# Editing a nanobody against nicotinate-nucleotide adenylyltransferase

The target was nicotinate-nucleotide adenylyltransferase from Flavobacteriaceae.

Target sequence: MKNYLKVFLLIGLTNLTIAQNDIAHLALPNPLVYNNSETILNSEYLTTVTNKEFPVNVQNLQNAVANYNIKTSDVYLSKIDSDYIVKFKQANNFITASYDKDGQLLTCQENYKSIKLPYVLSSKLIKEYPNWGIKKVDCEIQYTKDKQHSEIIYRVLINNKNKSKRIALTL

Starting nanobody, numbered sequentially along the chain: QWQLVESGGGLVQAGGSLRLSCTASGFTVSTSGTGWYRQTAGNEREWVAFIRTDGEIDYADSVKGRFTISRDNAKNTVYLQMNSLKPEDTAVYYCAAEPGFSYGASWGQGTPVTVSS

Predicted complex (target, then binder):
């Protein structure tokens, strides 16, 4: 019999504030034990999603997802045959990750603000909207292990005088 | 099938208030960014307000401080509270869900708002 129990964990990173309503459990090992021959548990994810053009704090969140070991969580020791949902947050950037009971990352939904729009997309916008300015650029990423794939959507707010448009762009 | 249905439009005097509702069926509003657009005859639709899946809200400069967007997940509904209405707010108001990874954009049929001077 399979018990469906979704567990929500919020893990704070460097200089992060854990919001009171976002805390399920912070379960970091104490002490932190590394296998010297293994530094990244979900390295396939990083290979798929890493982008050097992202800010360092975004890359740090992605690294945290890849290196998180759900088996060291207090909630894990009390669970049988369930998926684990963990939310990683820093400021206005979020990654919601799901892990299986073996610690393999199944999916990620990532939300970033104030991301630099790739040159190919900004060039396309300038050609299609020559009198419009870029006001905001947000980025969403979806990773799925089964497809060995990630998808990226850039959500761009552009304006011209008193008019505004929201545009979704993909590479 | 995805549907968005707007309601609450009508005729109101300048300085008055209206509340628009957008009820979704076939999907959950909290899983998609949802917002309001408006259109006058002969013009492209203009973005008005937006609420993201994470609950963050943005407004167009022309309505900031006068309009408030909110979401009621239990009723699967997004609201636009419009206060201090001006004649230039006269338009057909549309609710829309942004495209995502597994779905395209979705639009309602619109609800007209007329603000008399």
């Amino acid at each position: 019999m399979k018990n469906y129990l979704k567990v929500f964990l919020l893990i704070g990173l460097t200089n992060l504030t854990i919001a009171q309503n976002d805390i399920a459990h912070l379960a970091l090992p104490n002490p932190l034990v590394y296998n010297n021959s293994e530094t990244i548990l979900n390295s396939e994810y990083l290979t798929t999603v890493t982008n050097k053009e992202f800010p360092v704090n975004v890359q740090n969140l992605q690294n945290a997802v890849a290196n998180y070991n759900i088996k060291t969580s207090d909630v894990y020791l009390s669970k049988i045959d369930s998926d684990y949902i963990v939310k990683f947050k820093q400021a206005n950037n979020f990654i919601t990750a799901s892990y299986d009971k073996d610690g393999q990352l199944l999916t990620c939904q990532e939300n970033y603000k104030s991301i630099k729009l790739p040159y190919v997309l900004s060039s396309k916008l300038i050609k299609e909207y020559p009198n419009w300015g870029i006001k905001k650029v947000d980025c969403e990423i979806q990773y799925t292990k089964d497809k060995q794939h990630s998808e990226i959507i850039y959500r761009v707010l552009i304006n011209n005088k008193n008019k505004s448009k929201r545009i979704a762009l993909t590479l | 099938q995805w549907q968005l249905v707007e309601s609450g439009g009508g005729l109101v005097q300048a300085g008055g208030s209206l509340r628009l509702s957008c009820t979704a069926s076939g999907f959950t509003v909290s899983t998609s960014g949802t917002g309001w657009y408006r259109q006058t005859a002969g013009n492209e639709r203009e973005w008005v307000a937006f609420i993201r899946t994470d609950g963050e809200i943005d407004y167009a400069d022309s309505v900031k401080g006068r309009f408030t967007i909110s979401r009621d997940n239990a009723k699967n509904t997004v609201y636009l509270q419009m206060n201090s209405l001006k004649p230039e707010d006269t338009a057909v108001y549309y609710c829309a869900a942004e495209p995502g990874f597994s779905y395209g954009a979705s639009w309602g049929q619109g609800t007209p708002v007329t603000v008399s001077s």

None of these binders was made or assayed; all structures and binding outcomes are computed predictions.

## Round 1: R52H

R52H, in CDR2, ranked lower than the starting design. The arginine had formed a salt bridge with target D138 while lying near the like charge of target K113. Histidine is shorter and mostly neutral, so losing the bridge may have outweighed any relief from repulsion, although the variant could not be placed reliably on the target.

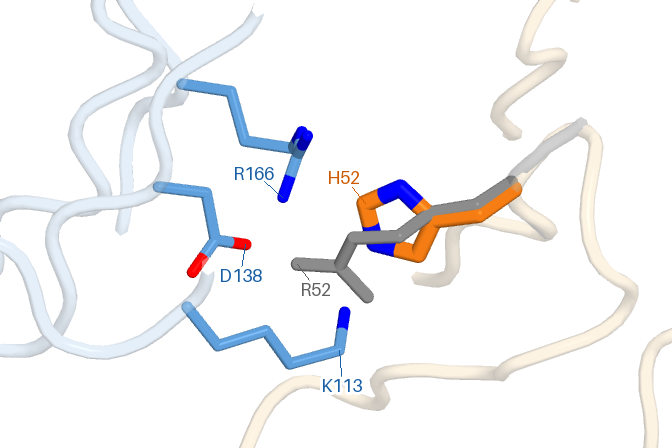
R52H laid onto the earlier pose near target K113, D138 and R166, with the old side chain gray, the new one orange and target residues blue. Throughout, dashed lines are the polar contacts of just the one model drawn; the text goes by what most predictions agree on, which may be fewer bonds.

## Round 2: F50D/E56Y

The CDR2 pair F50D/E56Y brought a large predicted loss. Binder F50 had rested against target R166, and binder E56 had made a salt bridge with target K113. No dependable complex emerged for the variant. Removing either contact could have been costly, and their effects could not be separated.

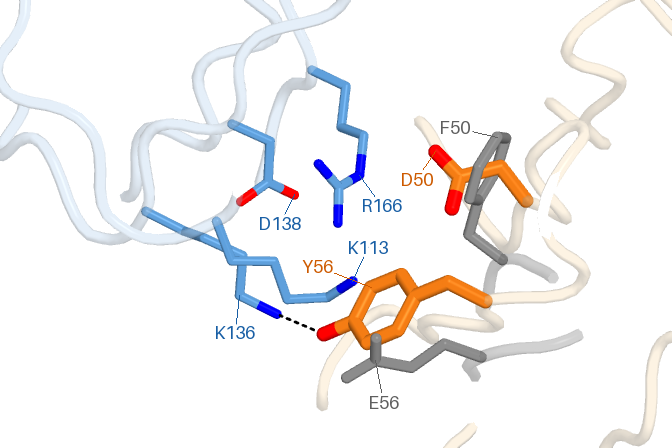
F50D/E56Y with target K113, K136, D138 and R166.

## Round 3: F50Q

F50Q was predicted to bind more tightly and became the best design so far. Glutamine lay against target R166, as phenylalanine had. In the framework, binder R45 gained a backbone hydrogen bond to target K165, and binder W47 gained packing against the same lysine. A neutral, polar side chain may have suited the charged arginine better than a ring did, letting the neighboring framework settle closer.

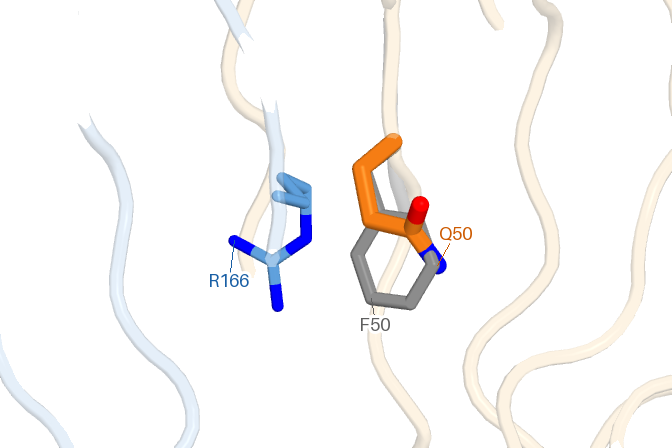
F50Q beside target R166.

## Round 4: E56S/F101W

E56S/F101W ranked far lower than the F50Q design. Binder E56 had bridged to target K113 and K136, while F101 in CDR3 had fitted against target E140, I141, Q142, E151, I152 and I153. The variant had no trustworthy pose. Tryptophan may have been too bulky for that strand surface, but the salt bridges were removed at the same time.

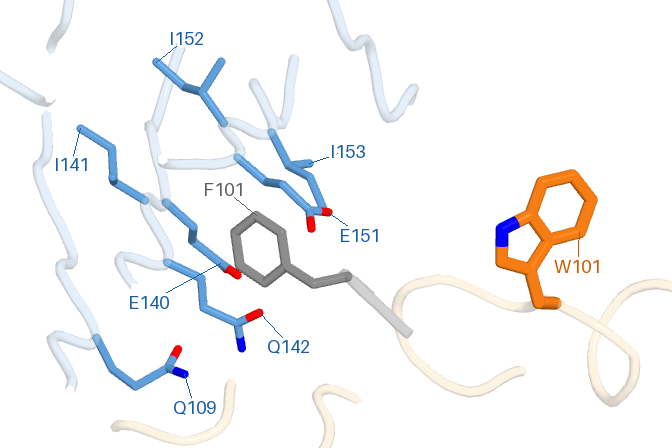
F101W laid onto the earlier pose, with target residues including E140, I141, Q142 and I153.

## Round 5: R52E/G100S

R52E/G100S gave a predicted gain, and both edits were carried forward. Binder R52 had paired with target D138 and E140, but close to the positive target residues K113, R155 and R166. Glutamate instead formed a salt bridge with R166, plausibly turning repulsion into attraction. Binder position 100 only grazed the target, as either glycine or serine.

CDR3 contacts also shifted. Binder F101 gained packing against target Q109 and a backbone hydrogen bond to target E140, and binder S102 gained one to target R155. Binder E98 lost its hold on R155, and binder P99 lost contact with target A168. Neither edit could be credited alone.

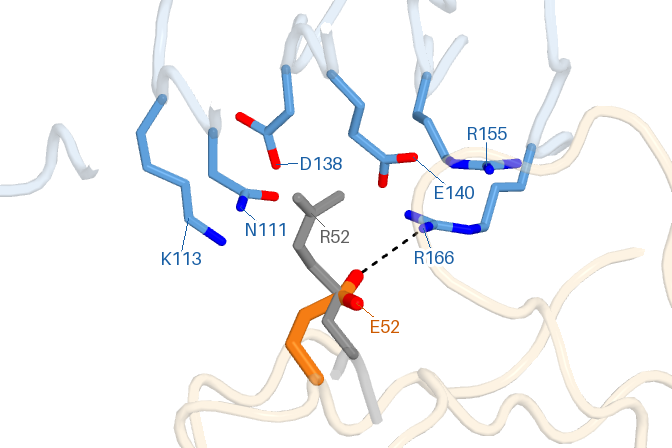
R52E among target N111, K113, D138, E140, R155 and R166.

## Round 6: E98R/F101S

With E98R/F101S, the nanobody was predicted to bind much more weakly. Binder E98 had made a salt bridge with target R166, and binder F101 had covered target Q109 to N111 and E140 to Q142. The new contacts were uncertain, but placing a positive charge near R166 and removing a broad ring were both plausible costs.

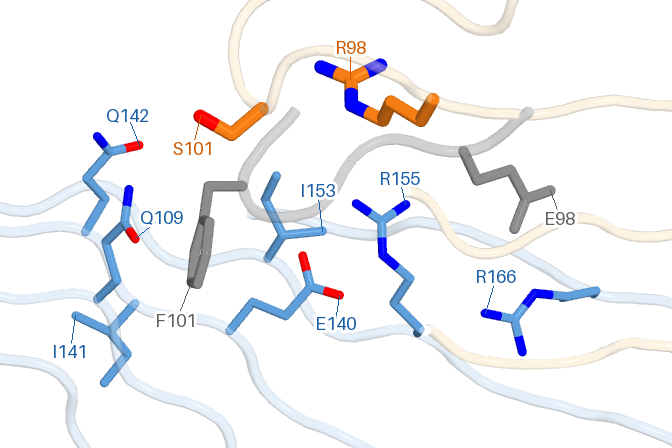
E98R/F101S laid onto the earlier pose, with target residues including Q109, E140, R155 and R166.

## Round 7: F101E

F101E alone ranked far lower. It removed the ring from the same two target strands and introduced a negative charge where target E110 and E140 lay close. Although no reliable pose was available, this single edit suggested that the site favored a hydrophobic ring over an acid.

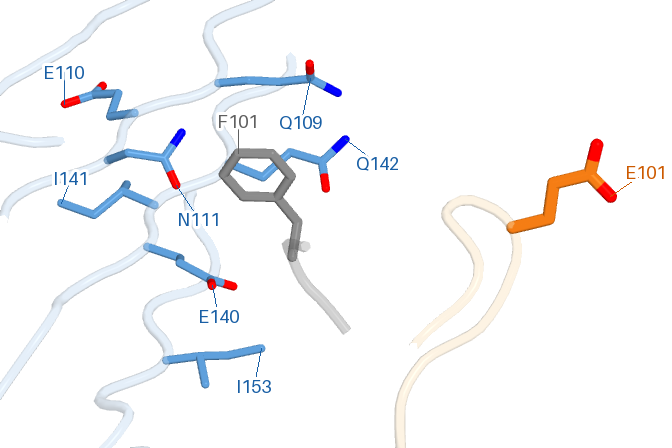
F101E laid onto the earlier pose, with target residues including Q109, E110, E140 and I141.

## Round 8: E52H/Y103V

E52H/Y103V ranked higher and became the best design so far. Histidine gave up the salt bridge to target R166 and made only glancing contacts. In CDR3, Y103 had lain against target A168 and L169 and hydrogen-bonded to the A168 backbone; valine instead sat against target I153 and A168. Binder D58 also gained contact with target L157. The compact valine may have fitted the nonpolar patch better, though this round did not isolate it.

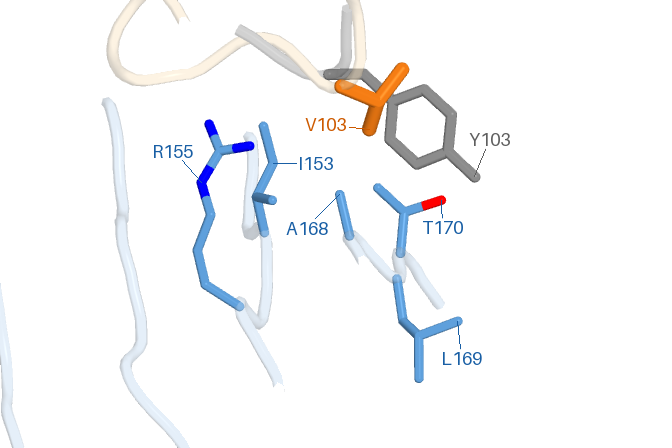
Y103V with target I153, R155, A168, L169 and T170.

## Round 9: E98Y/S100R

A large predicted loss followed E98Y/S100R. Binder E98 had both packed against and salt-bridged to target R166, whereas binder S100 had only brushed target E140 and R155. The variant could not be positioned with confidence. Removing an acid and adding an arginine probably suited this pair of target arginines poorly, and the added bulk may also have mattered.

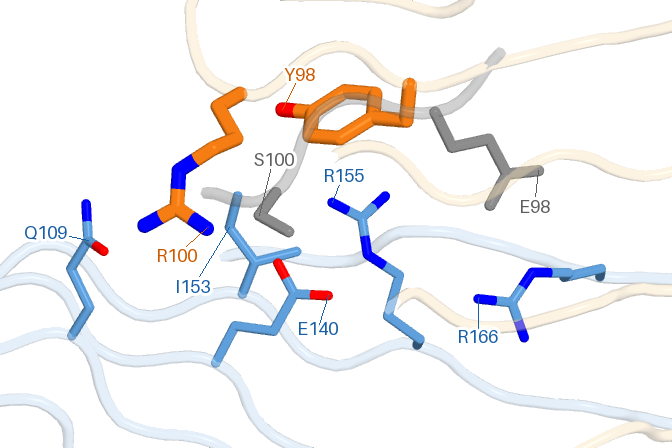
E98Y/S100R laid onto the earlier pose near target Q109, E140, I153, R155 and R166.

## Round 10: E56Q/S102E

E56Q/S102E was predicted to bind far more weakly. Neutral glutamine could not preserve the salt bridges from binder E56 to target K113 and K136. Binder S102 had bonded to target R155 through its backbone, and a larger, charged side chain may have disturbed that part of the loop. Without a dependable pose, the cause stayed unresolved.

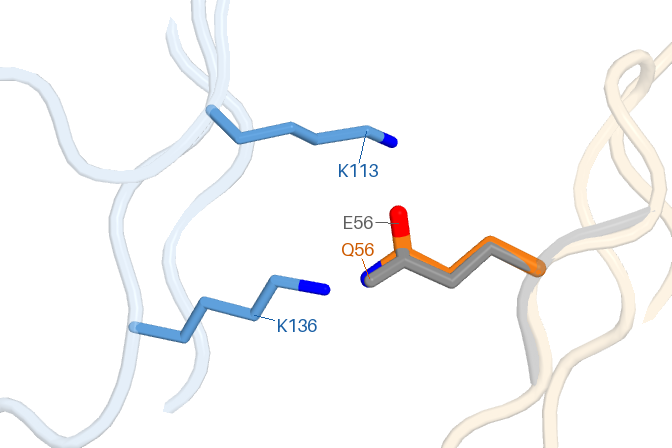
E56Q laid onto the earlier pose beside target K113 and K136.

## Round 11: Y59Q

Y59Q left the ranking about the same and was not kept. This CDR2 tyrosine had no consistent target contact, and glutamine only skimmed target K135, as might be expected at a peripheral position. Binder E56 lost its salt bridge to target K136 without an evident penalty.

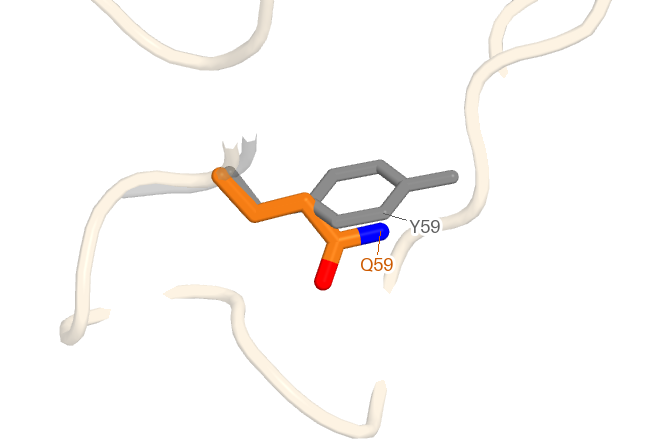
Y59Q, with no target residue near enough to be drawn.

## Round 12: D58S

D58S ranked far below the best design so far. The CDR2 aspartate had touched target K136 and L157 and formed a salt bridge with the lysine, despite the nearby negative charge of target D138. The serine variant had no reliable pose. Since only one residue changed, the aspartate's charge and fit appeared to matter greatly.

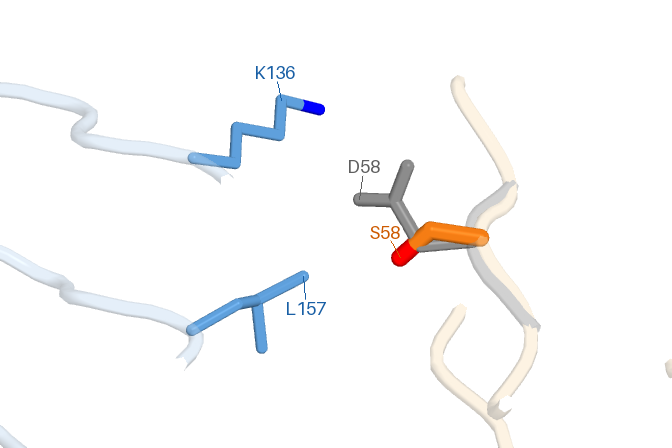
D58S laid onto the earlier pose beside target K136 and L157.

## Round 13: E98Q/S102D

E98Q/S102D produced a large predicted loss. It neutralized the acid paired with target R166 and placed another at the residue whose backbone bonded to target R155. The resulting contacts were uncertain. Net charge was unchanged, suggesting that the location of an acid mattered, although either edit could have caused the loss.

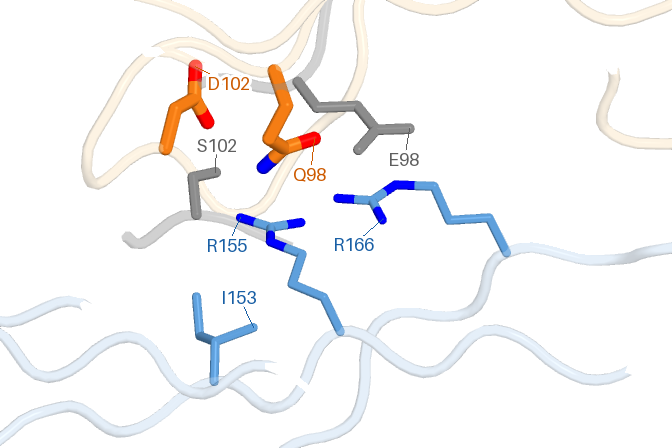
E98Q/S102D laid onto the earlier pose near target I153, R155 and R166.

## Round 14: E56S/V103P

Predicted binding was essentially unchanged by E56S/V103P, and the pair was not carried forward. Serine replaced the salt bridges to target K113 and K136 with a hydrogen bond to K113. Proline met target I153 and A168 more lightly than valine had, while binder Y37 gained packing against target R166. An acid at binder position 56 was thus dispensable here, hinting that the CDR3 edits contributed to the losses in rounds 4 and 10.

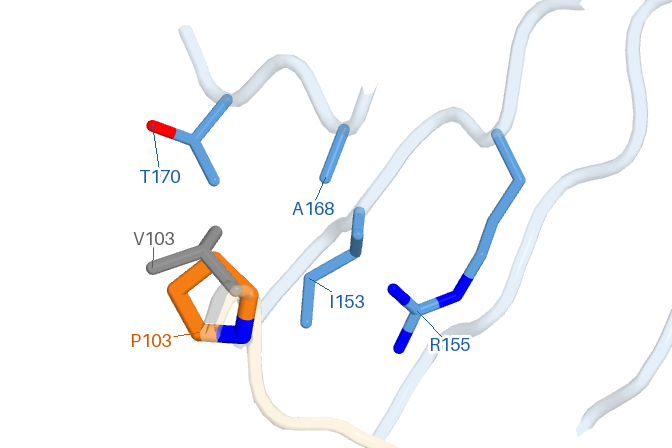
V103P with target I153, R155, A168 and T170.

## Round 15: H52D/F101Q

The H52D/F101Q variant ranked far lower. Binder H52 had made only light contacts, whereas binder F101 had lain across target Q109, E140, I141 and Q142. No convincing complex was obtained. Loss of the ring was the likelier cause, given round 7, but the aspartate could also have contributed.

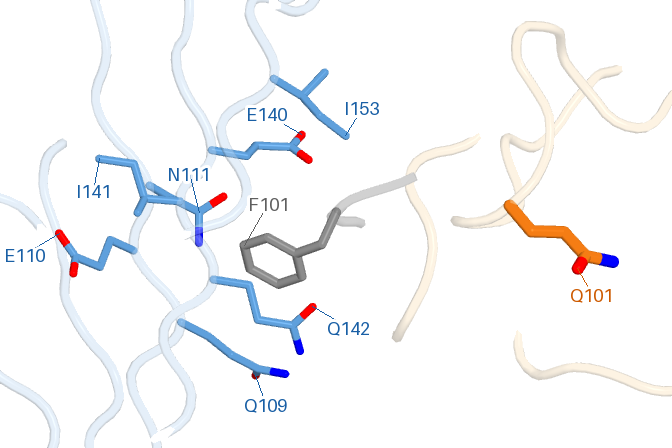
F101Q laid onto the earlier pose, with target residues including Q109, E140, I141 and Q142.

## Round 16: H52E

H52E ranked about level with the best design so far, so histidine stayed. Glutamate restored the salt bridge to target R166, while binder D58 lost contact with target L157. Because the two residues performed alike at position 52, the predicted gain in round 8 most likely came from Y103V.

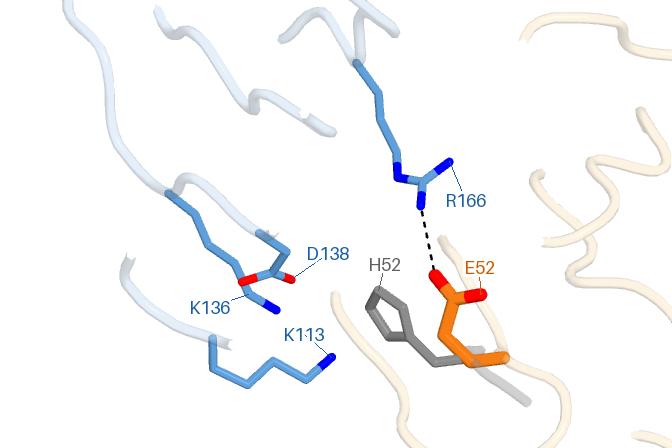
H52E among target K113, K136, D138 and R166.

## F50Q/R52H/G100S/Y103V

The best design overall came from round 8 and ranked far higher than the start, with a moderately confident predicted interface. It included H52, which had ranked lower when introduced alone, so the effect of that position may have depended on its neighbors.

Final sequence: QWQLVESGGGLVQAGGSLRLSCTASGFTVSTSGTGWYRQTAGNEREWVAQIHTDGEIDYADSVKGRFTISRDNAKNTVYLQMNSLKPEDTAVYYCAAEPSFSVGASWGQGTPVTVSS

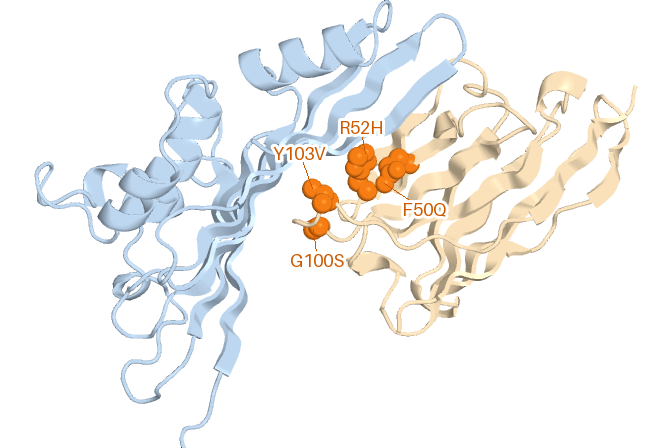
The final complex, with the target pale blue, the binder pale orange and side chains that differ from the start as orange spheres.

## What this target wants from a binder

The predictions favored hydrophobic CDR3 contacts with the target's strands: phenylalanine at binder position 101, against target Q109 and E140 to Q142, and a compact side chain such as valine at 103, against target I153 and A168. They also favored acids facing particular basic residues, most clearly binder D58 at target K136. Binder E98 at target R166 looked important too, though it was only changed alongside other edits.

Glutamine was preferred to phenylalanine at binder position 50. Position 52 accepted histidine or glutamate in the final background, and 56 and 59 showed some tolerance. In the framework, binder W47 lay against target L157 and S164 to R166, and binder E44 and D61 paired with target K165 and K135 respectively; none of these was varied.

The predictions argued against replacing binder F101 or D58, and against pairs of edits that removed E98, put arginine at 100 or put an acid at 102.